Side-chain replacements in a minibinder against a BLUF domain

A surface made of exposed strands and neighbouring helices poses a mixed chemical problem: nonpolar groups need covering, while backbone groups and charges that lose their water need new partners. The target here, a BLUF domain-containing protein from Hyphomicrobiales, presents such a site to a helical minibinder of 92 residues. All structures and binding outcomes are predictions from modelled complexes, not measurements.

Target sequence: MKRIELNRDQQLAPDTCRLIYVSEMTIAGKRPSVARQVSAILEASREFNRRAGITGALLCDLKRFTQVLEGPPHTVKSLYGHIACDSRHKNVTLLEFISVPKREFETWSMAYVVAPPKHVAHYSEQGDGSKSEAELIVDLMRYLLLQRSSN

Starting binder: GKEESSEKLSKKERDKLIFKAMQILVKLQKIQRAIRRMIKRIIIKIIRLHKNGGHSNKSEIKILKRILQILFKLKSIIQKLIQIQIKIIMRL

In silico complex, binder last:
């Protein structure tokens, strides 16, 4: 149930925010080595996220990371600070940090999707201008996750 | 609570500052991306004008190069503001 009004008691509990960033990968090497390095990133992120109550998704298009993080504001902000300093990417650009009524990736400590850069660019260009870049990113990630589930 | 206020603001007040600080960073990085796009477009236009009759386009190329110099200065300033904003965010 979306609430225009949360109970006063619930306002004392941590609110949920959504953070979205994009970055450029600096990971070098052949595809199998890059895949192993990305897998190590995912394992560390999943462990931390489970403990911290963070959910989200990571999209890799082999040149860029795009990540959505959901959770308590202070925790997500702190995690972003660590992520922004990671040497495995550069040009980390915060696209969104907003309060949200519910999580879009609640069942994943970190969902992972891979898409070629051509596919990502094509999807972004479909917008008729009514959706923000952040909304298009969430839509794309959810679409890609459903494709995995449908087998 | 009061346990946390021995050092800083209440949790609610801290979260409010975090949202404000993060929104400033989002805005600064939107500006940075816009500057980068303008630089790219101007460089491409200079290259095209050079190839398509450079001597007849010298006046326009000179103006575009001056605009490019200003954009590079703005790029540097915005990058410094972003670094400052990140430091502010990390203290919260």
């Amino acid at each position: 149930m979306k609430r225009i009004e949360l109970n006063r008691d619930q306002q004392l509990a941590p609110d949920t925010c959504r953070l979205i960033y994009v970055s450029e990968m600096t990971i070098a090497g052949k595809r199998p080595s890059v895949a192993r390095q990305v897998s190590a990133i995912l394992e560390a992120s999943r462990e931390f996220n489970r403990r911290a109550g963070i959910t989200g998704a990571l999209l890799c298009d082999l040149k860029r990371f795009t990540q959505v993080l959901e959770g308590p504001p202070h925790t997500v902000k702190s995690l972003y600070g660590h992520i922004a300093c990671d040497s495995r990417h550069k040009n980390v650009t915060l696209l969104e940090f907003i309060s949200v009524p519910k999580r879009e990736f609640e069942t994943w400590s970190m969902a992972y999707v891979v898409a070629p850069p051509k596919h990502v660019a094509h999807y972004s260009e479909q917008g008729d201008g009514s959706k923000s870049e952040a909304e298009l990113i969430v839509d794309l990630m959810r679409y890609l996750l459903l494709q995995r589930s449908s087998n | 609570g009061k346990e946390e206020s021995s050092e800083k603001l209440s949790k609610k007040e801290r979260d409010k500052l975090i949202f404000k600080a993060m929104q400033i960073l989002v805005k600064l990085q939107k500006i940075q991306r816009a500057i980068r796009r303008m630089i790219k477009r101007i460089i491409i236009k200079i290259i095209r004008l050079h190839k398509n009759g450079g001597h007849s386009n010298k006046s326009e190329i000179k103006i575009l190069k001056r605009i490019l110099q200003i954009l590079f200065k703005l790029k540097s300033i915005i990058q410094k503001l972003i670094q400052i904003q990140i430091k502010i965010i990390m203290r919260l």

Each candidate is built on the running best, initially the starting binder, and compared with it. Replacements always refer to the binder.

1. Met22→Ile + Gln29→Met + Arg36→Tyr alters the first helix. Met22 packs against target Lys77, Leu94 and Phe97, Gln29 hydrogen-bonds to the target backbone at Val92 and Leu94, and Arg36 grazes target Asn91. The variant is predicted to bind far worse than the running best. No reliable pose emerges, but methionine cannot reproduce the amide's hydrogen bonds, and branched isoleucine may fit poorly at 22.

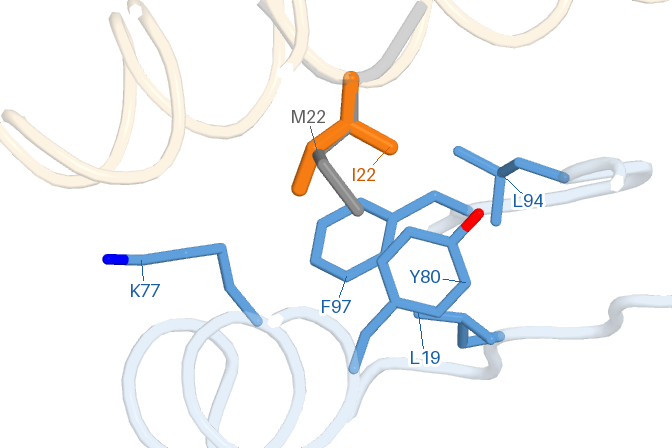
Met22→Ile overlaid on the earlier pose near target Lys77, Leu94 and Phe97, with the old side chain gray, the new one orange and target residues blue. Only one of the repeated predictions is pictured each time, with dashes for its possible hydrogen bonds; only those that persist from model to model count as bonds in the text.

2. Asp15→Glu + Met22→Glu + Gln29→Arg changes the residue resting on target Pro73, along with the same methionine and glutamine. The computed verdict is much weaker binding. The placement is again uncertain. A carboxylate beside target Leu94 and Phe97 is plausibly costly, as is losing the glutamine's backbone pairing.

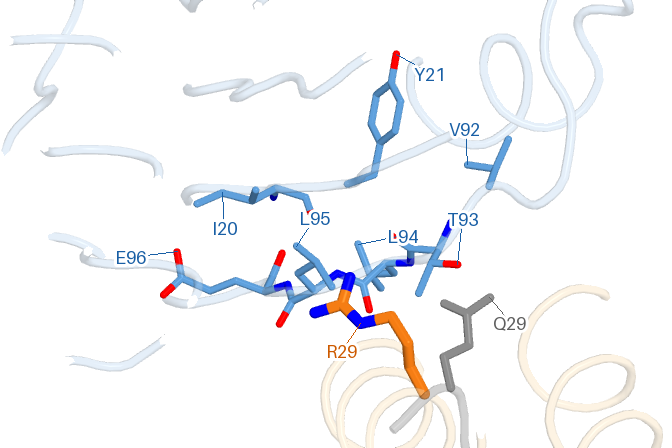
Gln29→Arg overlaid on the earlier pose beside target Val92, Thr93 and Leu94.

3. In Ile18→Tyr + Val26→Ile + Met90→Gln, the original residues contact the target at His74, Lys77 and Phe97 (Ile18), Leu94 through Glu96 (Val26), and Gly81 (Met90). The change is predicted to be strongly destabilizing for binding. No dependable pose results. Larger side chains at 18 and 26 may crowd the interface, though neither is tested alone.

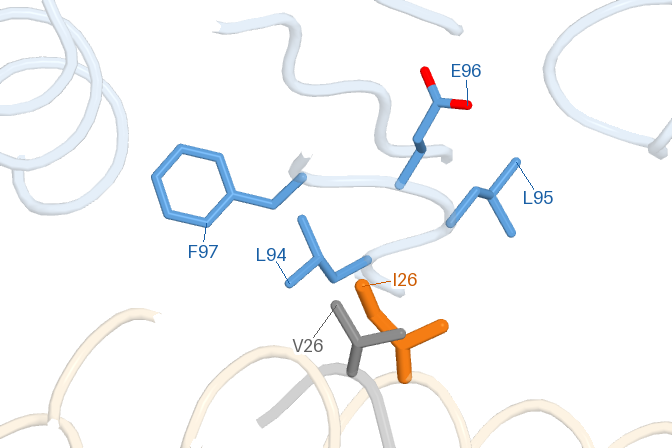
Val26→Ile beside target Leu94, Leu95, Glu96 and Phe97.

4. Lys40→Phe + Ile86→Met + Leu92→Ile involves peripheral positions, of which only Leu92 brushes the target, at His74 and Lys77. The combination appears favorable to predicted binding and becomes the running best. Met86, on the second helix, now packs against target Tyr80, while Phe40 makes no lasting contact and Ile92 only skims target Lys77. Methionine's longer, flexible chain may explain the gain, although its share is not isolated.

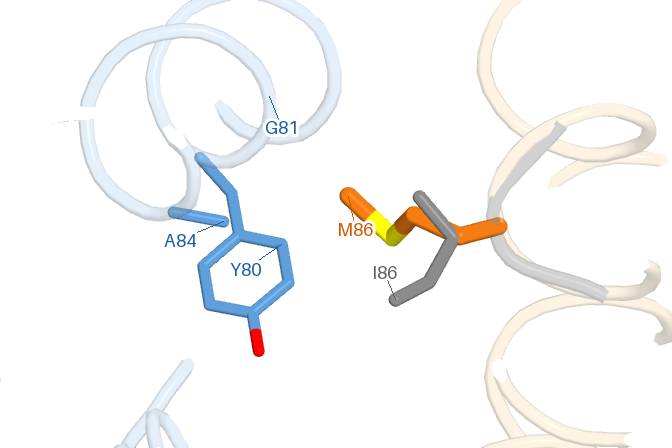
Ile86→Met near target Tyr80, Gly81 and Ala84.

5. The next candidate is Phe19→Arg + Arg33→Ala + Met90→Asn. Phe19 covers target Cys17, Pro73 and Phe97 through Ser99, Arg33 forms a salt bridge with target Glu133, and Met90 lies against target Lys77 and Gly81. The model has this variant binding far less well. Arg19 retains only target Cys17 and Phe97, Asn90 makes little contact, and the salt bridge disappears, as does binder Gln23's hydrogen bond to the target Phe97 backbone. Reduced nonpolar cover and lost polar links probably both contribute.

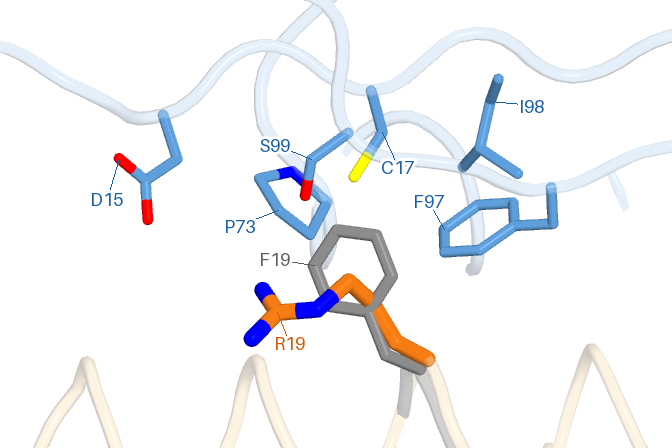
Phe19→Arg among target Cys17, Pro73, Phe97, Ile98 and Ser99.

6. Ala34→Arg + Met38→Arg + Ile43→Gln replaces first-helix residues with no persistent target contact. Predicted binding holds steady, and the running best stays. The new side chains also miss the target, which probably explains why added charge and polarity are tolerated.

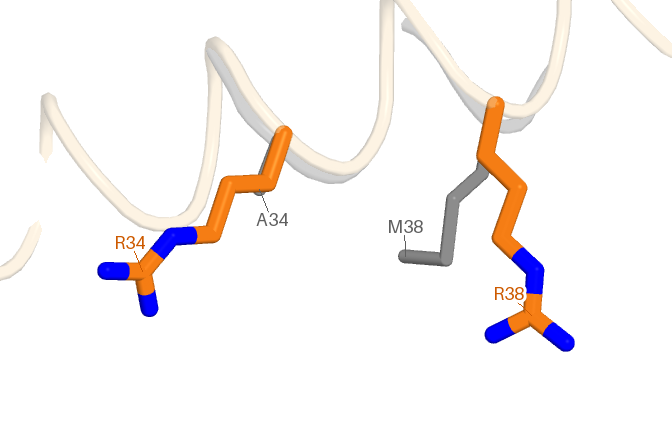
Ala34→Arg and Met38→Arg, with no target residue close enough to draw.

7. Phe19→Gln + Leu25→Asp + Met90→Asn revisits Phe19 and Met90 and includes Leu25, which packs on target Leu94. The modelled effect on binding is severely destabilizing. Gln19 keeps only target Cys17 and Phe97, Asn90 scarcely reaches target Lys77, and binder Gln29 loses its backbone hydrogen bonds. Asp25 still meets target Leu94, presumably a poor neighbour for a charge.

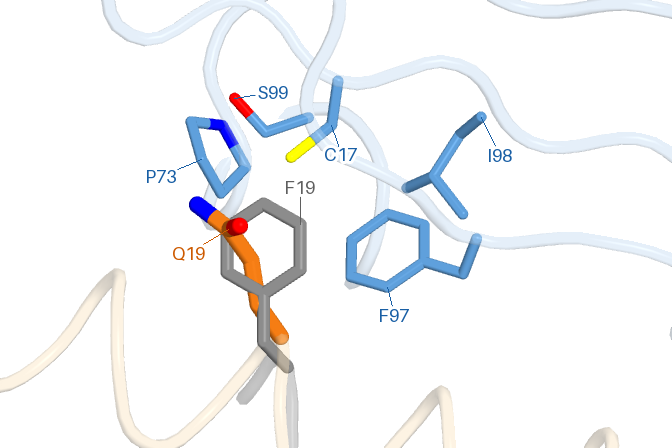
Phe19→Gln near target Cys17, Pro73 and Phe97.

8. Arg36→Leu + Ile43→Gln + Lys87→Ala affects residues clear of the target, apart from Arg36's glancing contact with its Asn91. The set seems inconsequential for predicted binding and is not kept. None of the new residues engages the target, suggesting that the arginine's contact contributes little.

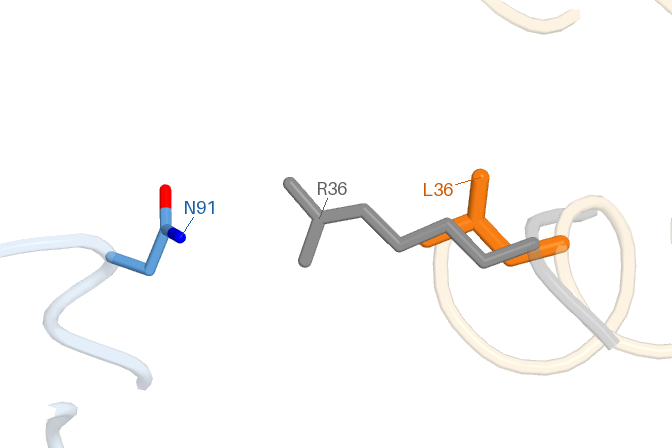
Arg36→Leu near target Asn91.

9. Arg14→Met + Asp15→Glu + Ile92→Lys changes residues that meet target His74, Pro73 and, lightly, Lys77, respectively. According to the prediction, the variant binds much more weakly. Without a credible pose, contacts cannot explain this. Lys92 might repel target Lys77, and Glu15 also appears in candidate 2, but neither can be singled out.

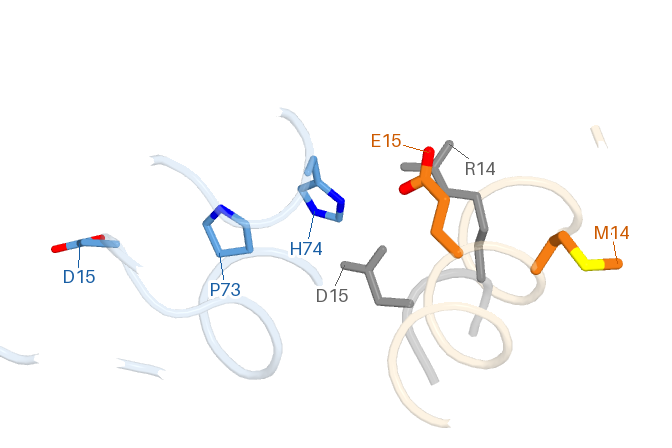
Arg14→Met and Asp15→Glu beside target Asp15, Pro73 and His74.

10. In Asp15→Asn + Ile63→Arg + Leu74→Lys, only the aspartate originally touches the target, at Pro73. The computed verdict is essentially unchanged binding, so the running best stands. Asn15 preserves that contact, while Arg63 and Lys74 on the second helix make none. Size may therefore matter more than charge at binder position 15.

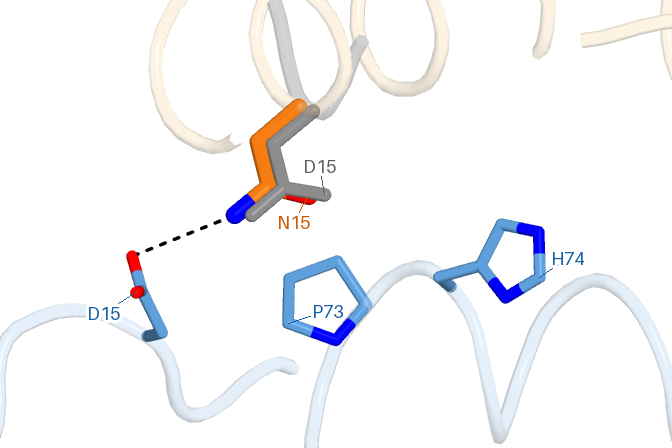
Asp15→Asn beside target Asp15, Pro73 and His74.

11. Ile18→Asn + Arg36→Phe + Ile92→Phe replaces the isoleucine lying across target His74, Lys77 and Phe97, plus the light contacts with target Asn91 and Lys77. The prediction is a large loss of binding. Asn18 holds only target Lys77, and binder Arg14, Asp15 and Phe19 lose target His74, Pro73 and Cys17, respectively. A new backbone hydrogen bond from Phe92 to target Lys77 does not compensate. The polar residue at 18 plausibly loosens this end of the helix.

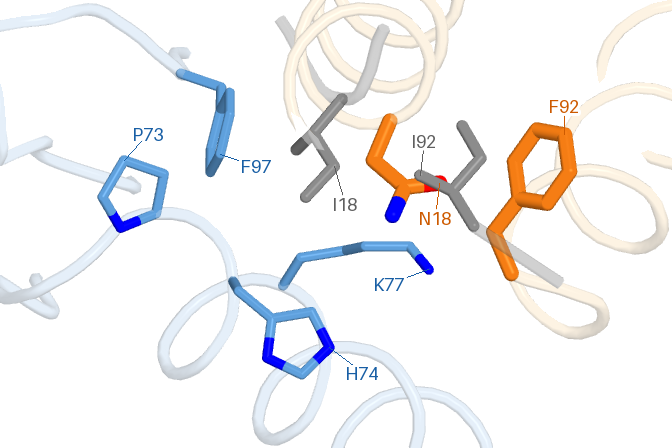
Ile18→Asn and Ile92→Phe around target His74, Lys77 and Phe97.

12. Ile24→Lys + Leu28→Ile + Ile42→Ala alters first-helix residues that have no stable target contact. The set proves favorable to modelled binding and is carried forward as the running best. The new residues also stay clear of the target, yet binder Met22 gains packing on target Lys77, and binder Arg33 on target Thr93 and Leu95. The effect is presumably indirect, perhaps through a shift in how the helix sits.

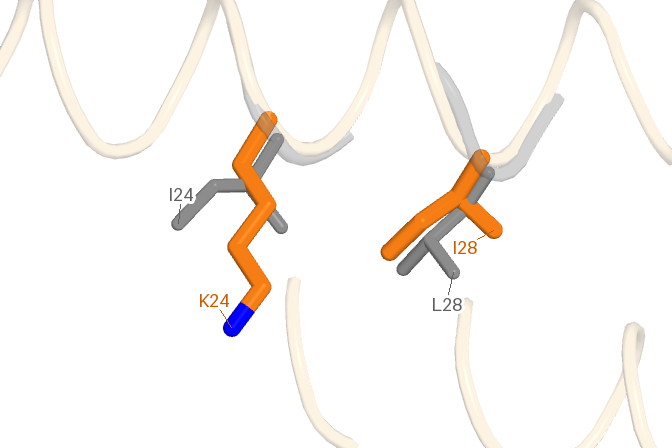
Ile24→Lys and Leu28→Ile, with no target residue within drawing range.

13. The next set is Asp15→Ser + Met22→Asn + Met86→Leu. Binder Asp15 rests on target Pro73, near the like charge of the target's own Asp15. Met22 spans target Lys77, Tyr80, Leu94 and Phe97, and Met86 also meets that tyrosine. The variant is expected to bind far worse, and its pose is unresolved. As in candidates 1 and 2, losing methionine's long, unbranched nonpolar chain at 22 is a likely contributor.

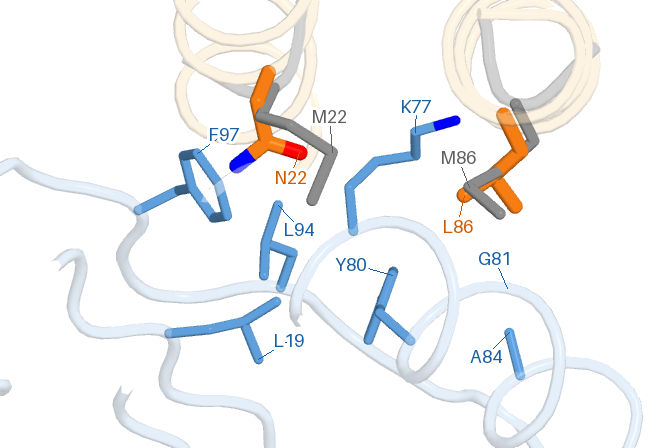
Met22→Asn and Met86→Leu overlaid on the earlier pose near target Lys77, Tyr80, Leu94 and Phe97.

14. Phe19→Tyr + Arg36→Ile + Met90→Val changes the ring over target Pro73 and Phe97, the arginine brushing target Asn91 and Thr93, and the methionine against target Lys77 and Gly81. Predicted binding stays about level, and the running best is retained. Tyr19 keeps all of phenylalanine's contacts, probably because the ring is conserved. Ile36 loses touch, Val90 only grazes target Lys77, and binder Lys11 loses its salt bridge to target Asp15, all at little apparent net cost.

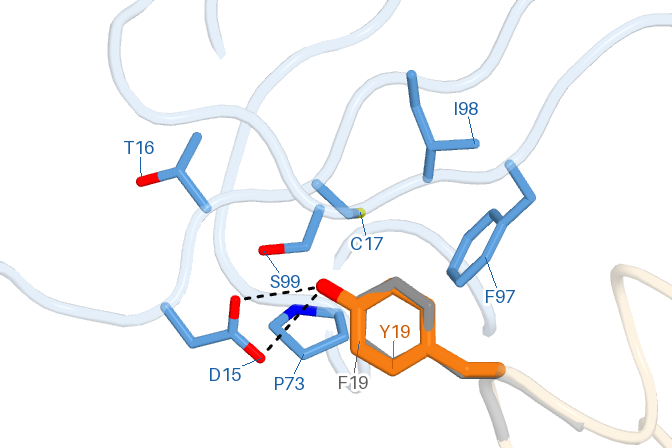
Phe19→Tyr among target Cys17, Pro73, Phe97, Ile98 and Ser99.

15. Phe19→Ser + Leu25→Ala + Arg33→Lys replaces that ring, the leucine on target Leu94, and the arginine that packs on target Thr93 and Leu95 while pairing with its Glu133. The change is computed to destabilize binding greatly. Ser19 reaches only target Phe97, Ala25 hardly meets target Leu94, and Lys33 keeps the salt bridge without the packing. Binder Gln29 also loses its hydrogen bond to target Val92. The smaller side chains probably leave too much surface uncovered.

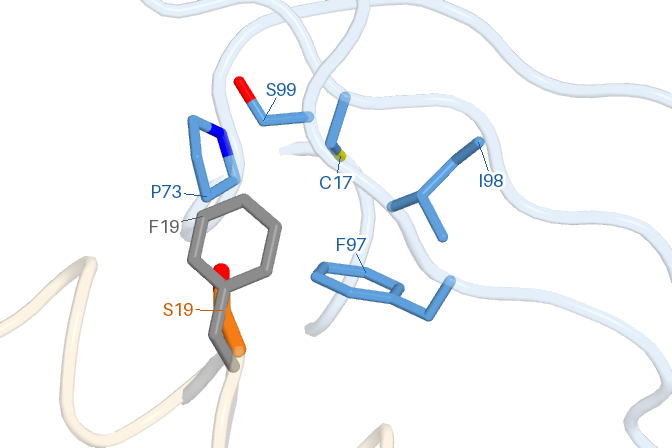
Phe19→Ser near target Cys17, Pro73 and Phe97.

The best design overall is candidate 12, carrying Ile24→Lys + Leu28→Ile + Lys40→Phe + Ile42→Ala + Ile86→Met + Leu92→Ile. It has a confidently modelled interface and is predicted to bind better than the starting binder.

Final binder: GKEESSEKLSKKERDKLIFKAMQKLVKIQKIQRAIRRMIFRAIIKIIRLHKNGGHSNKSEIKILKRILQILFKLKSIIQKLIQIQMKIIMRI

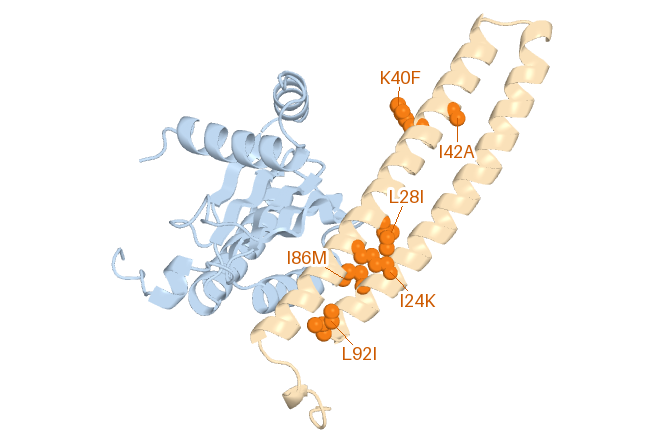
The final complex, with the target pale blue, the binder pale orange and side chains that differ from the start as orange spheres.

The predictions favor a nonpolar stripe along the binder's first helix, covering target Pro73, Leu94 and Phe97: isoleucine at 18, phenylalanine or tyrosine at 19, methionine at 22, leucine at 25 and valine at 26. Around it, the best design uses Gln23 and Gln29 to hydrogen-bond to the target's strand backbone, Arg33 to pair with target Glu133, and Met86 to reach target Tyr80. Binder position 15 accepts aspartate or asparagine, 90 accepts methionine or valine, and 34, 36, 38, 43, 63, 74 and 87 tolerate change.

Since replacements are always grouped, individual assignments remain inferences. The predictions nonetheless argue against shrinking the stripe's side chains or making them charged or strongly polar, losing the ring at 19, or giving up Met22 and Gln29.